The target is nicotinic acid mononucleotide adenyltransferase from Flavobacteriaceae: MKNLILIFAMLFTATLMAQNDKPLLEKEGDMVKATYYHDNGEIAQIGFYKDGKVHGKWKAYNLSGKKIAMGQYENGKKIGKWFFWTEDGTLNEVDYNDSRIVNVTKWKNSNPVVINK

The starting design is a 94-residue helical minibinder: DEEEEKKKAFIKFVKASNALDAIINKVAEKAKGKDPEELVILFAASFTTKKGYKKLLKLIAKIDPDDLGKFKKYWKKFKKNFKKVFGFDFGWDD

The site consists largely of target strands and the loops between them. Binder helix 1 meets a hydrophobic patch at target F84, V94 and I101, together with the more polar K78 and Y96. Helix 2 lies over target Y36 and Y49, while helix 4 and the following loop cover target I68. All structures and binding effects described here come from computation rather than experiment. Each mutant is made from, and compared with, the working design, meaning the best design so far.

The F43Y/A44R mutant scores above the starting design and becomes the working design. The small A44 rests against target P23 and Y36. Arginine keeps Y36, reaches target W58, and adds a hydrogen bond to target Y73 and a backbone hydrogen bond with target Q45. Binder position 43 makes little contact as either residue, so arginine is the likelier contributor, although the changes are not separated.

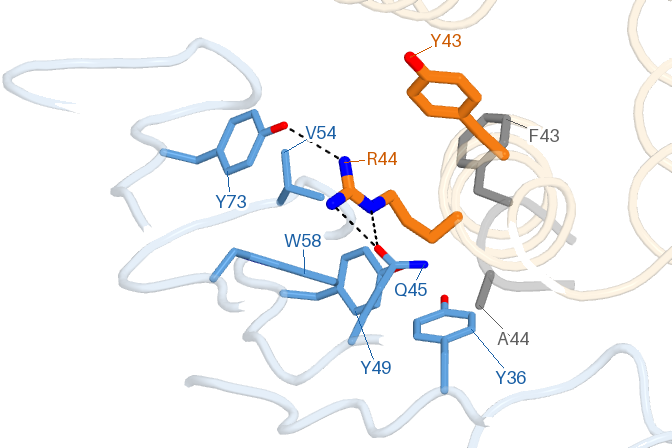
A44R and F43Y near target Y36, Q45, W58 and Y73, with the old binder laid onto the new pose (old side chains gray, new ones orange, target residues blue). In every panel, a dashed line is a polar contact in that particular model; the text counts only contacts that most of the models share.

With K7E and R44G, predicted binding is essentially unchanged, and neither change is kept. Glycine gives up the arginine's hydrogen bonds and nearly all its packing, whereas E7 stays on target I115 and gains a salt bridge to target K106. A gain at one position may offset a loss at the other, but R44 is evidently not indispensable.

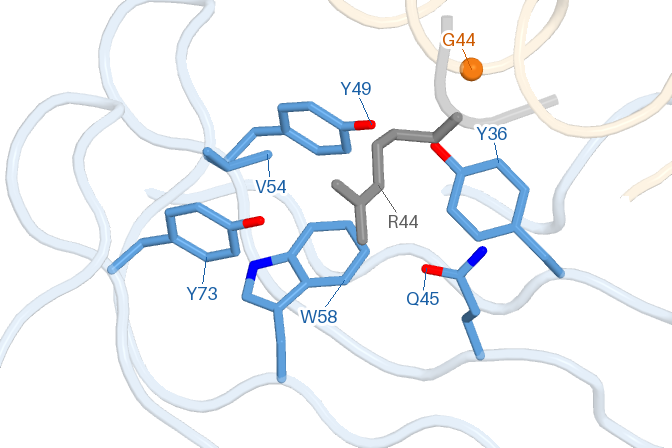
R44G with target Y36, Y49, W58 and Y73.

Combining R44Y with T48I is expected to hurt, and the mutant is dropped. Tyrosine reproduces the arginine's hydrogen bonds and aromatic contacts, and I48 packs against target Y36 and A44 where threonine made only glancing contact. These local contacts do not explain the decline, though binder N18 and N25 lose hydrogen bonds to target K78 and G76.

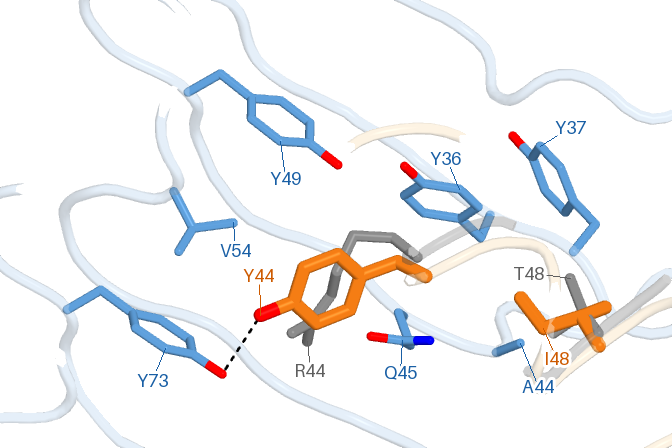
R44Y and T48I beside target Y36, A44, Q45 and Y73.

The D21Q/R44A/G91D mutant scores far below the working design and is discarded. It removes the charge that pairs binder D21 with target K78, truncates R44, and places an acid at a position near target D39. Any of these could be costly, but the mutant has no reliable modelled pose from which to judge.

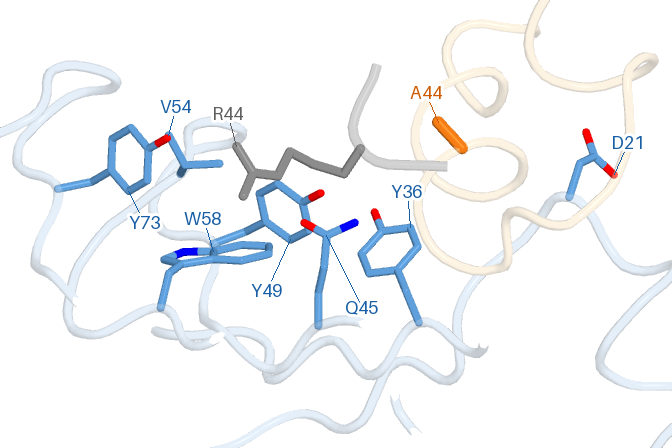
R44A, with the mutant laid onto the earlier design's pose, near target Y36, W58 and Y73.

E37A together with R44I is predicted to impair binding, so the working design stands. Alanine largely withdraws from target G52. Isoleucine packs against target Y36, V54 and W58 but lacks the hydrogen bonds to target Q45 and Y73. Either loss may matter.

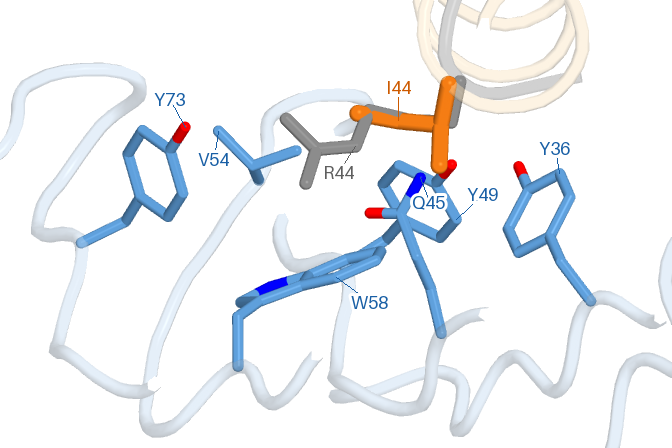
R44I among target Y36, V54, W58 and Y73.

The K7E/V14L/S17W mutant scores about level with the working design and is not adopted. E7 again pairs with target K106, and L14 extends the valine's contact with target I101 to F84 and V94. W17 trades a hydrogen bond to target K78 for packing against K78, W82 and F84. The pose shifts, however, and binder N18 loses target Y96, which may cancel the benefit of the added packing.

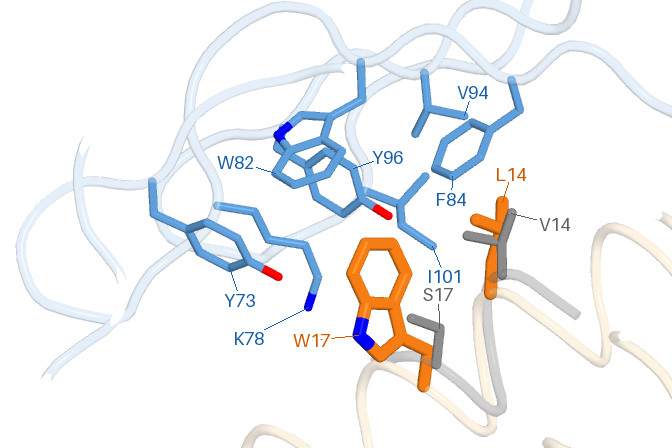
V14L and S17W with target K78, W82, F84, V94 and I101.

With N18D and V40N, predicted binding is improved, and both changes enter the working design. Aspartate preserves the asparagine's contacts with target Y96 and turns a hydrogen bond to target K78 into a salt bridge. N40 replaces the valine's packing against target Y49 with a backbone hydrogen bond and also bonds to the backbone of target G52. Both plausibly improve polar complementarity with little added bulk, though their shares are unknown.

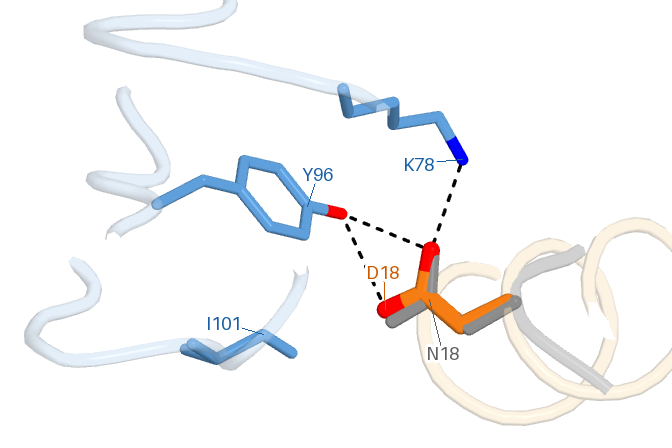
N18D beside target K78, Y96 and I101.

R44M, T49I and F90V together are predicted to impair binding severely and are rejected. The aromatic packing and hydrogen bonds of R44 disappear, as does the backbone hydrogen bond between F90 and target H38. The binder shifts, none of the new residues holds a stable contact, and N40 loses its hydrogen bonds, so the damage cannot be assigned to one change.

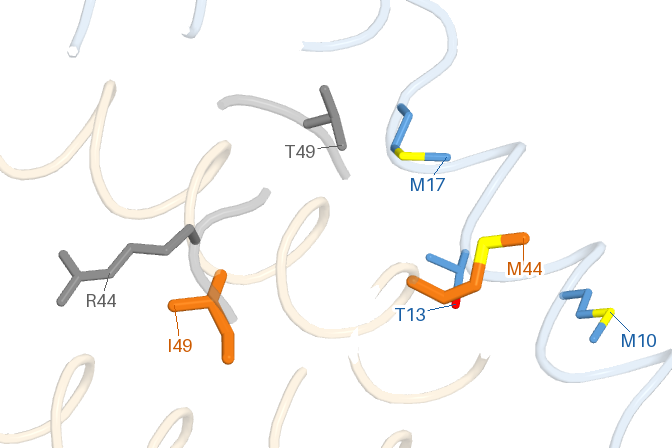
R44M and T49I, with the old binder laid onto the new pose and target M10, T13 and M17 drawn.

For R44E with F88Q, predicted binding is greatly reduced, and the working design is retained. In a shifted pose, E44 touches only target P23, abandoning Y36, W58 and Y73. Q88 forms hydrogen bonds to the target loop at L63 and S64 but loses the phenylalanine's packing against target H38 and I68. The new polar contacts appear to be poor compensation for these losses.

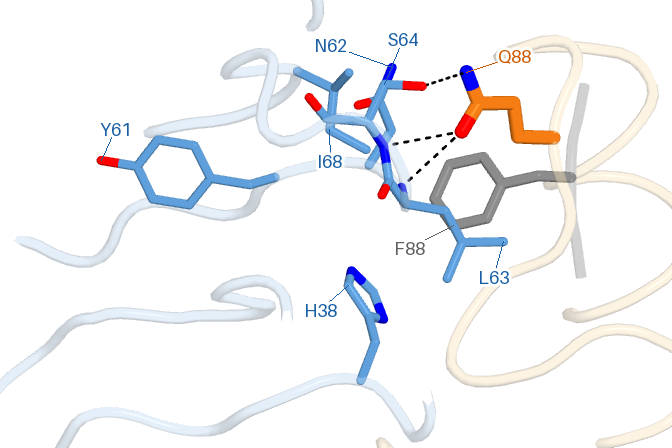
F88Q near target H38, L63, S64 and I68.

The S17N/T49S mutant leaves predicted binding about the same and is set aside. Asparagine makes a hydrogen bond to target K78 just as serine does, and S49 sits more closely against target N20 and D21. Both changes conserve polar character, consistent with the neutral result.

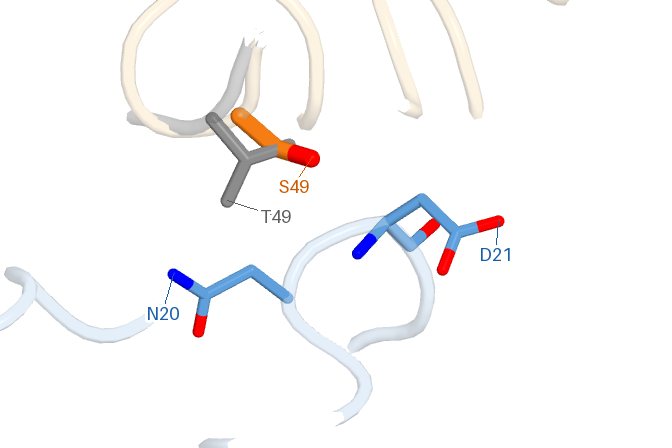
T49S beside target N20 and D21.

Pairing F10I with D21M is expected to hurt substantially, and neither is carried forward. F10 spans target F84, T86, N92, V94 and V104, of which the smaller isoleucine retains only F84 and N92. M21 touches target V54 but forfeits the salt bridge to target K78 and the hydrogen bond to Y73. Weakening hydrophobic and charged anchors on the same helix may account for the accompanying shift in pose.

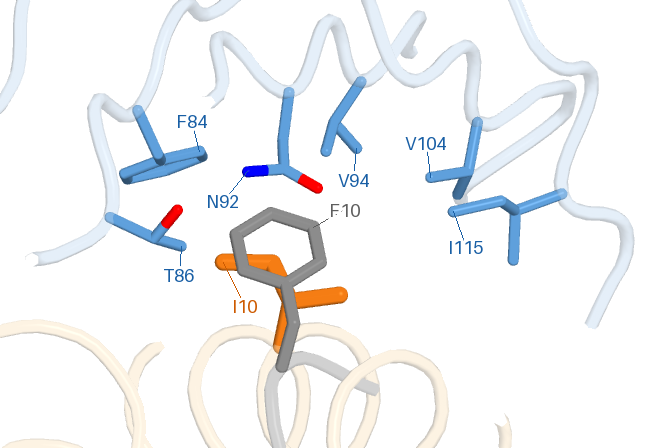
F10I with target F84, T86, N92, V94 and V104.

The D18P/K55Y mutant scores far below the working design and is dropped. No dependable pose emerges. The changes remove side chains that formed salt bridges, from binder D18 to target K78 and from binder K55 to target D21. Proline, which lacks a backbone amide hydrogen, may also disrupt helix 1.

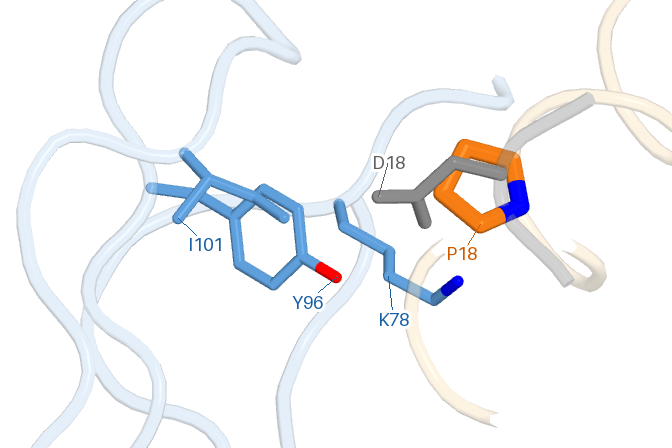
D18P, with the mutant laid onto the earlier design's pose, near target K78 and Y96.

With R44Y and F86M, predicted binding is reduced, so the working design stays. Tyrosine again preserves most of the arginine's contacts, while M86 keeps target I68, F84 and T86 but loses W85. Both mutants containing Y44 fall short, which suggests that similar contacts need not be equivalent, although each carries another change that could be responsible.

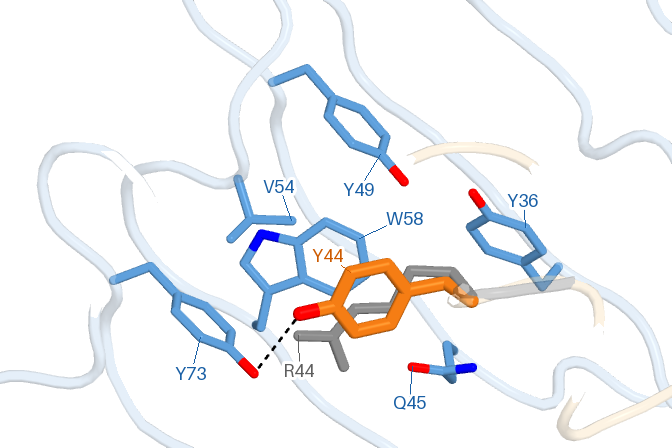
R44Y among target Y36, Q45, V54, W58 and Y73.

The combination of K7E, S17N and P36G is expected to help, and it becomes the working design. E7 keeps the lysine's contact with target I115 and adds a salt bridge to target K106. N17 maintains the hydrogen bond to target K78, and position 36 only grazes target G52 before and after. The charge reversal is the most visible gain, but K7E and S17N also occur in neutral mutants, so the benefit may depend on P36G or on the combination.

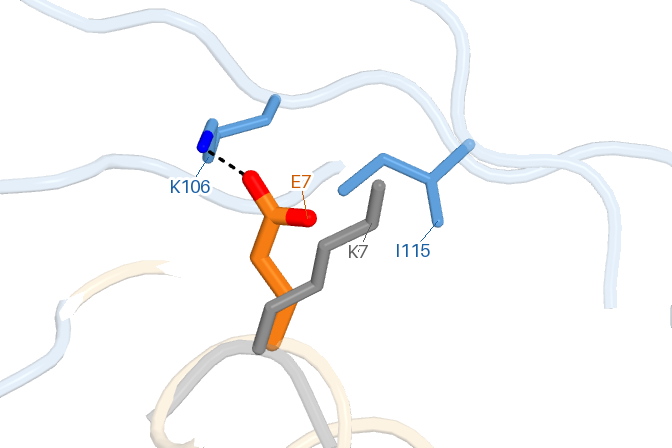
K7E beside target K106 and I115.

F10W with K51R is predicted to impair binding and is not kept. Tryptophan covers much the same patch as phenylalanine, exchanging target V104 for T86, and R51 adds a salt bridge to target D21. Binder E3 and E7, however, lose contacts with target K106, perhaps because the larger ring displaces the start of helix 1.

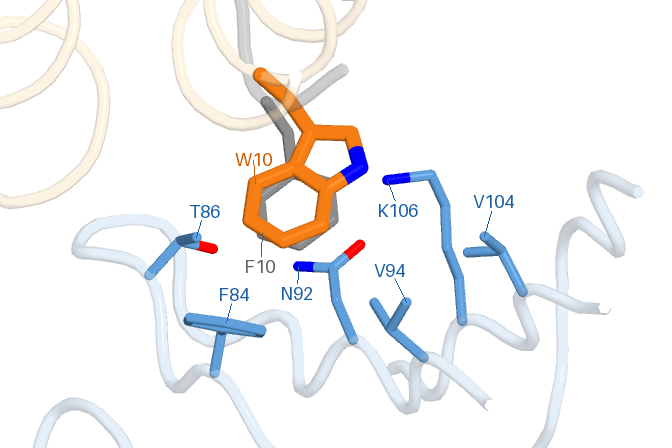
F10W with target F84, T86, V94, V104 and K106.

The F10R/T48R/F88Y mutant scores far below the working design and is rejected. R10 pairs with target D88 but loses target N92, V94 and V104 and brings a positive charge close to target K106. R48 gains a salt bridge to target D39, while Y88 loses target I68. The new salt bridges seem unable to offset the lost packing and likely repulsion.

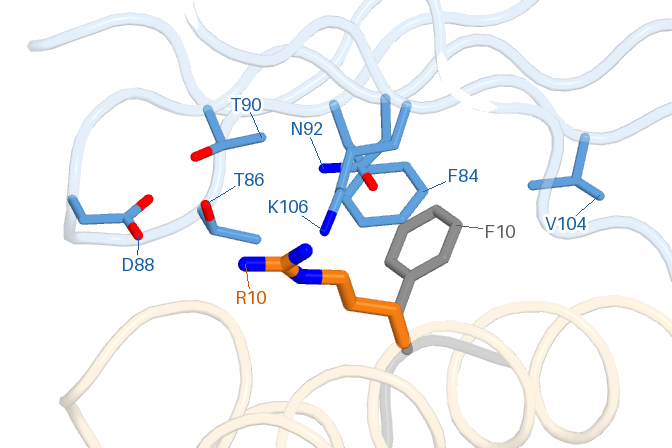
F10R near target F84, D88, V104 and K106.

The best design overall carries K7E, S17N, N18D, P36G, V40N, F43Y and A44R. It scores far above the starting design, and its interface is predicted with confidence.

Final sequence: DEEEEKEKAFIKFVKANDALDAIINKVAEKAKGKDGEELNILYRASFTTKKGYKKLLKLIAKIDPDDLGKFKKYWKKFKKNFKKVFGFDFGWDD

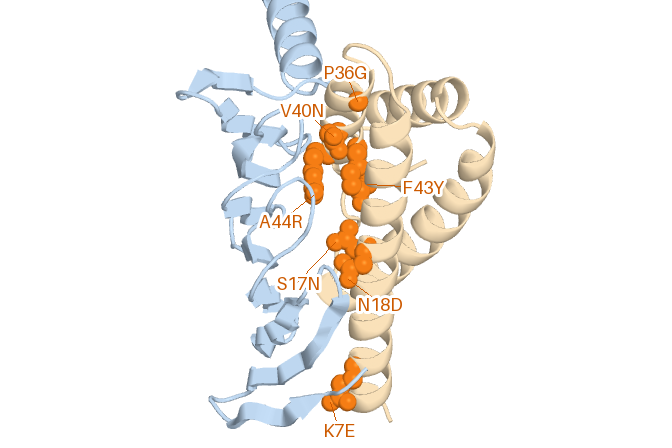
The final complex, with the target pale blue, the binder pale orange and side chains that differ from the start as orange spheres.

For this target, the predictions favor hydrophobic packing flanked by matched charges. Phenylalanines at binder positions 10, 13, 82, 86 and 88 cover the surface around target F84, V94 and I68. Acidic residues suit binder positions 3 and 7, opposite target K106, and positions 18 and 21, opposite target K78, while binder K55 complements target D21. Compact polar side chains at binder positions 17 and 40 supply hydrogen bonds. Arginine is the best-supported choice at position 44, combining aromatic contacts with hydrogen bonding, although glycine is tolerated alongside K7E.

The predictions disfavor replacing binder F10, F86 or F88, removing the acid at position 21, or putting proline at position 18. They also give little reason to add bulk or salt bridges at the expense of existing contacts. Because every mutant combines changes, these preferences for individual positions remain inferences.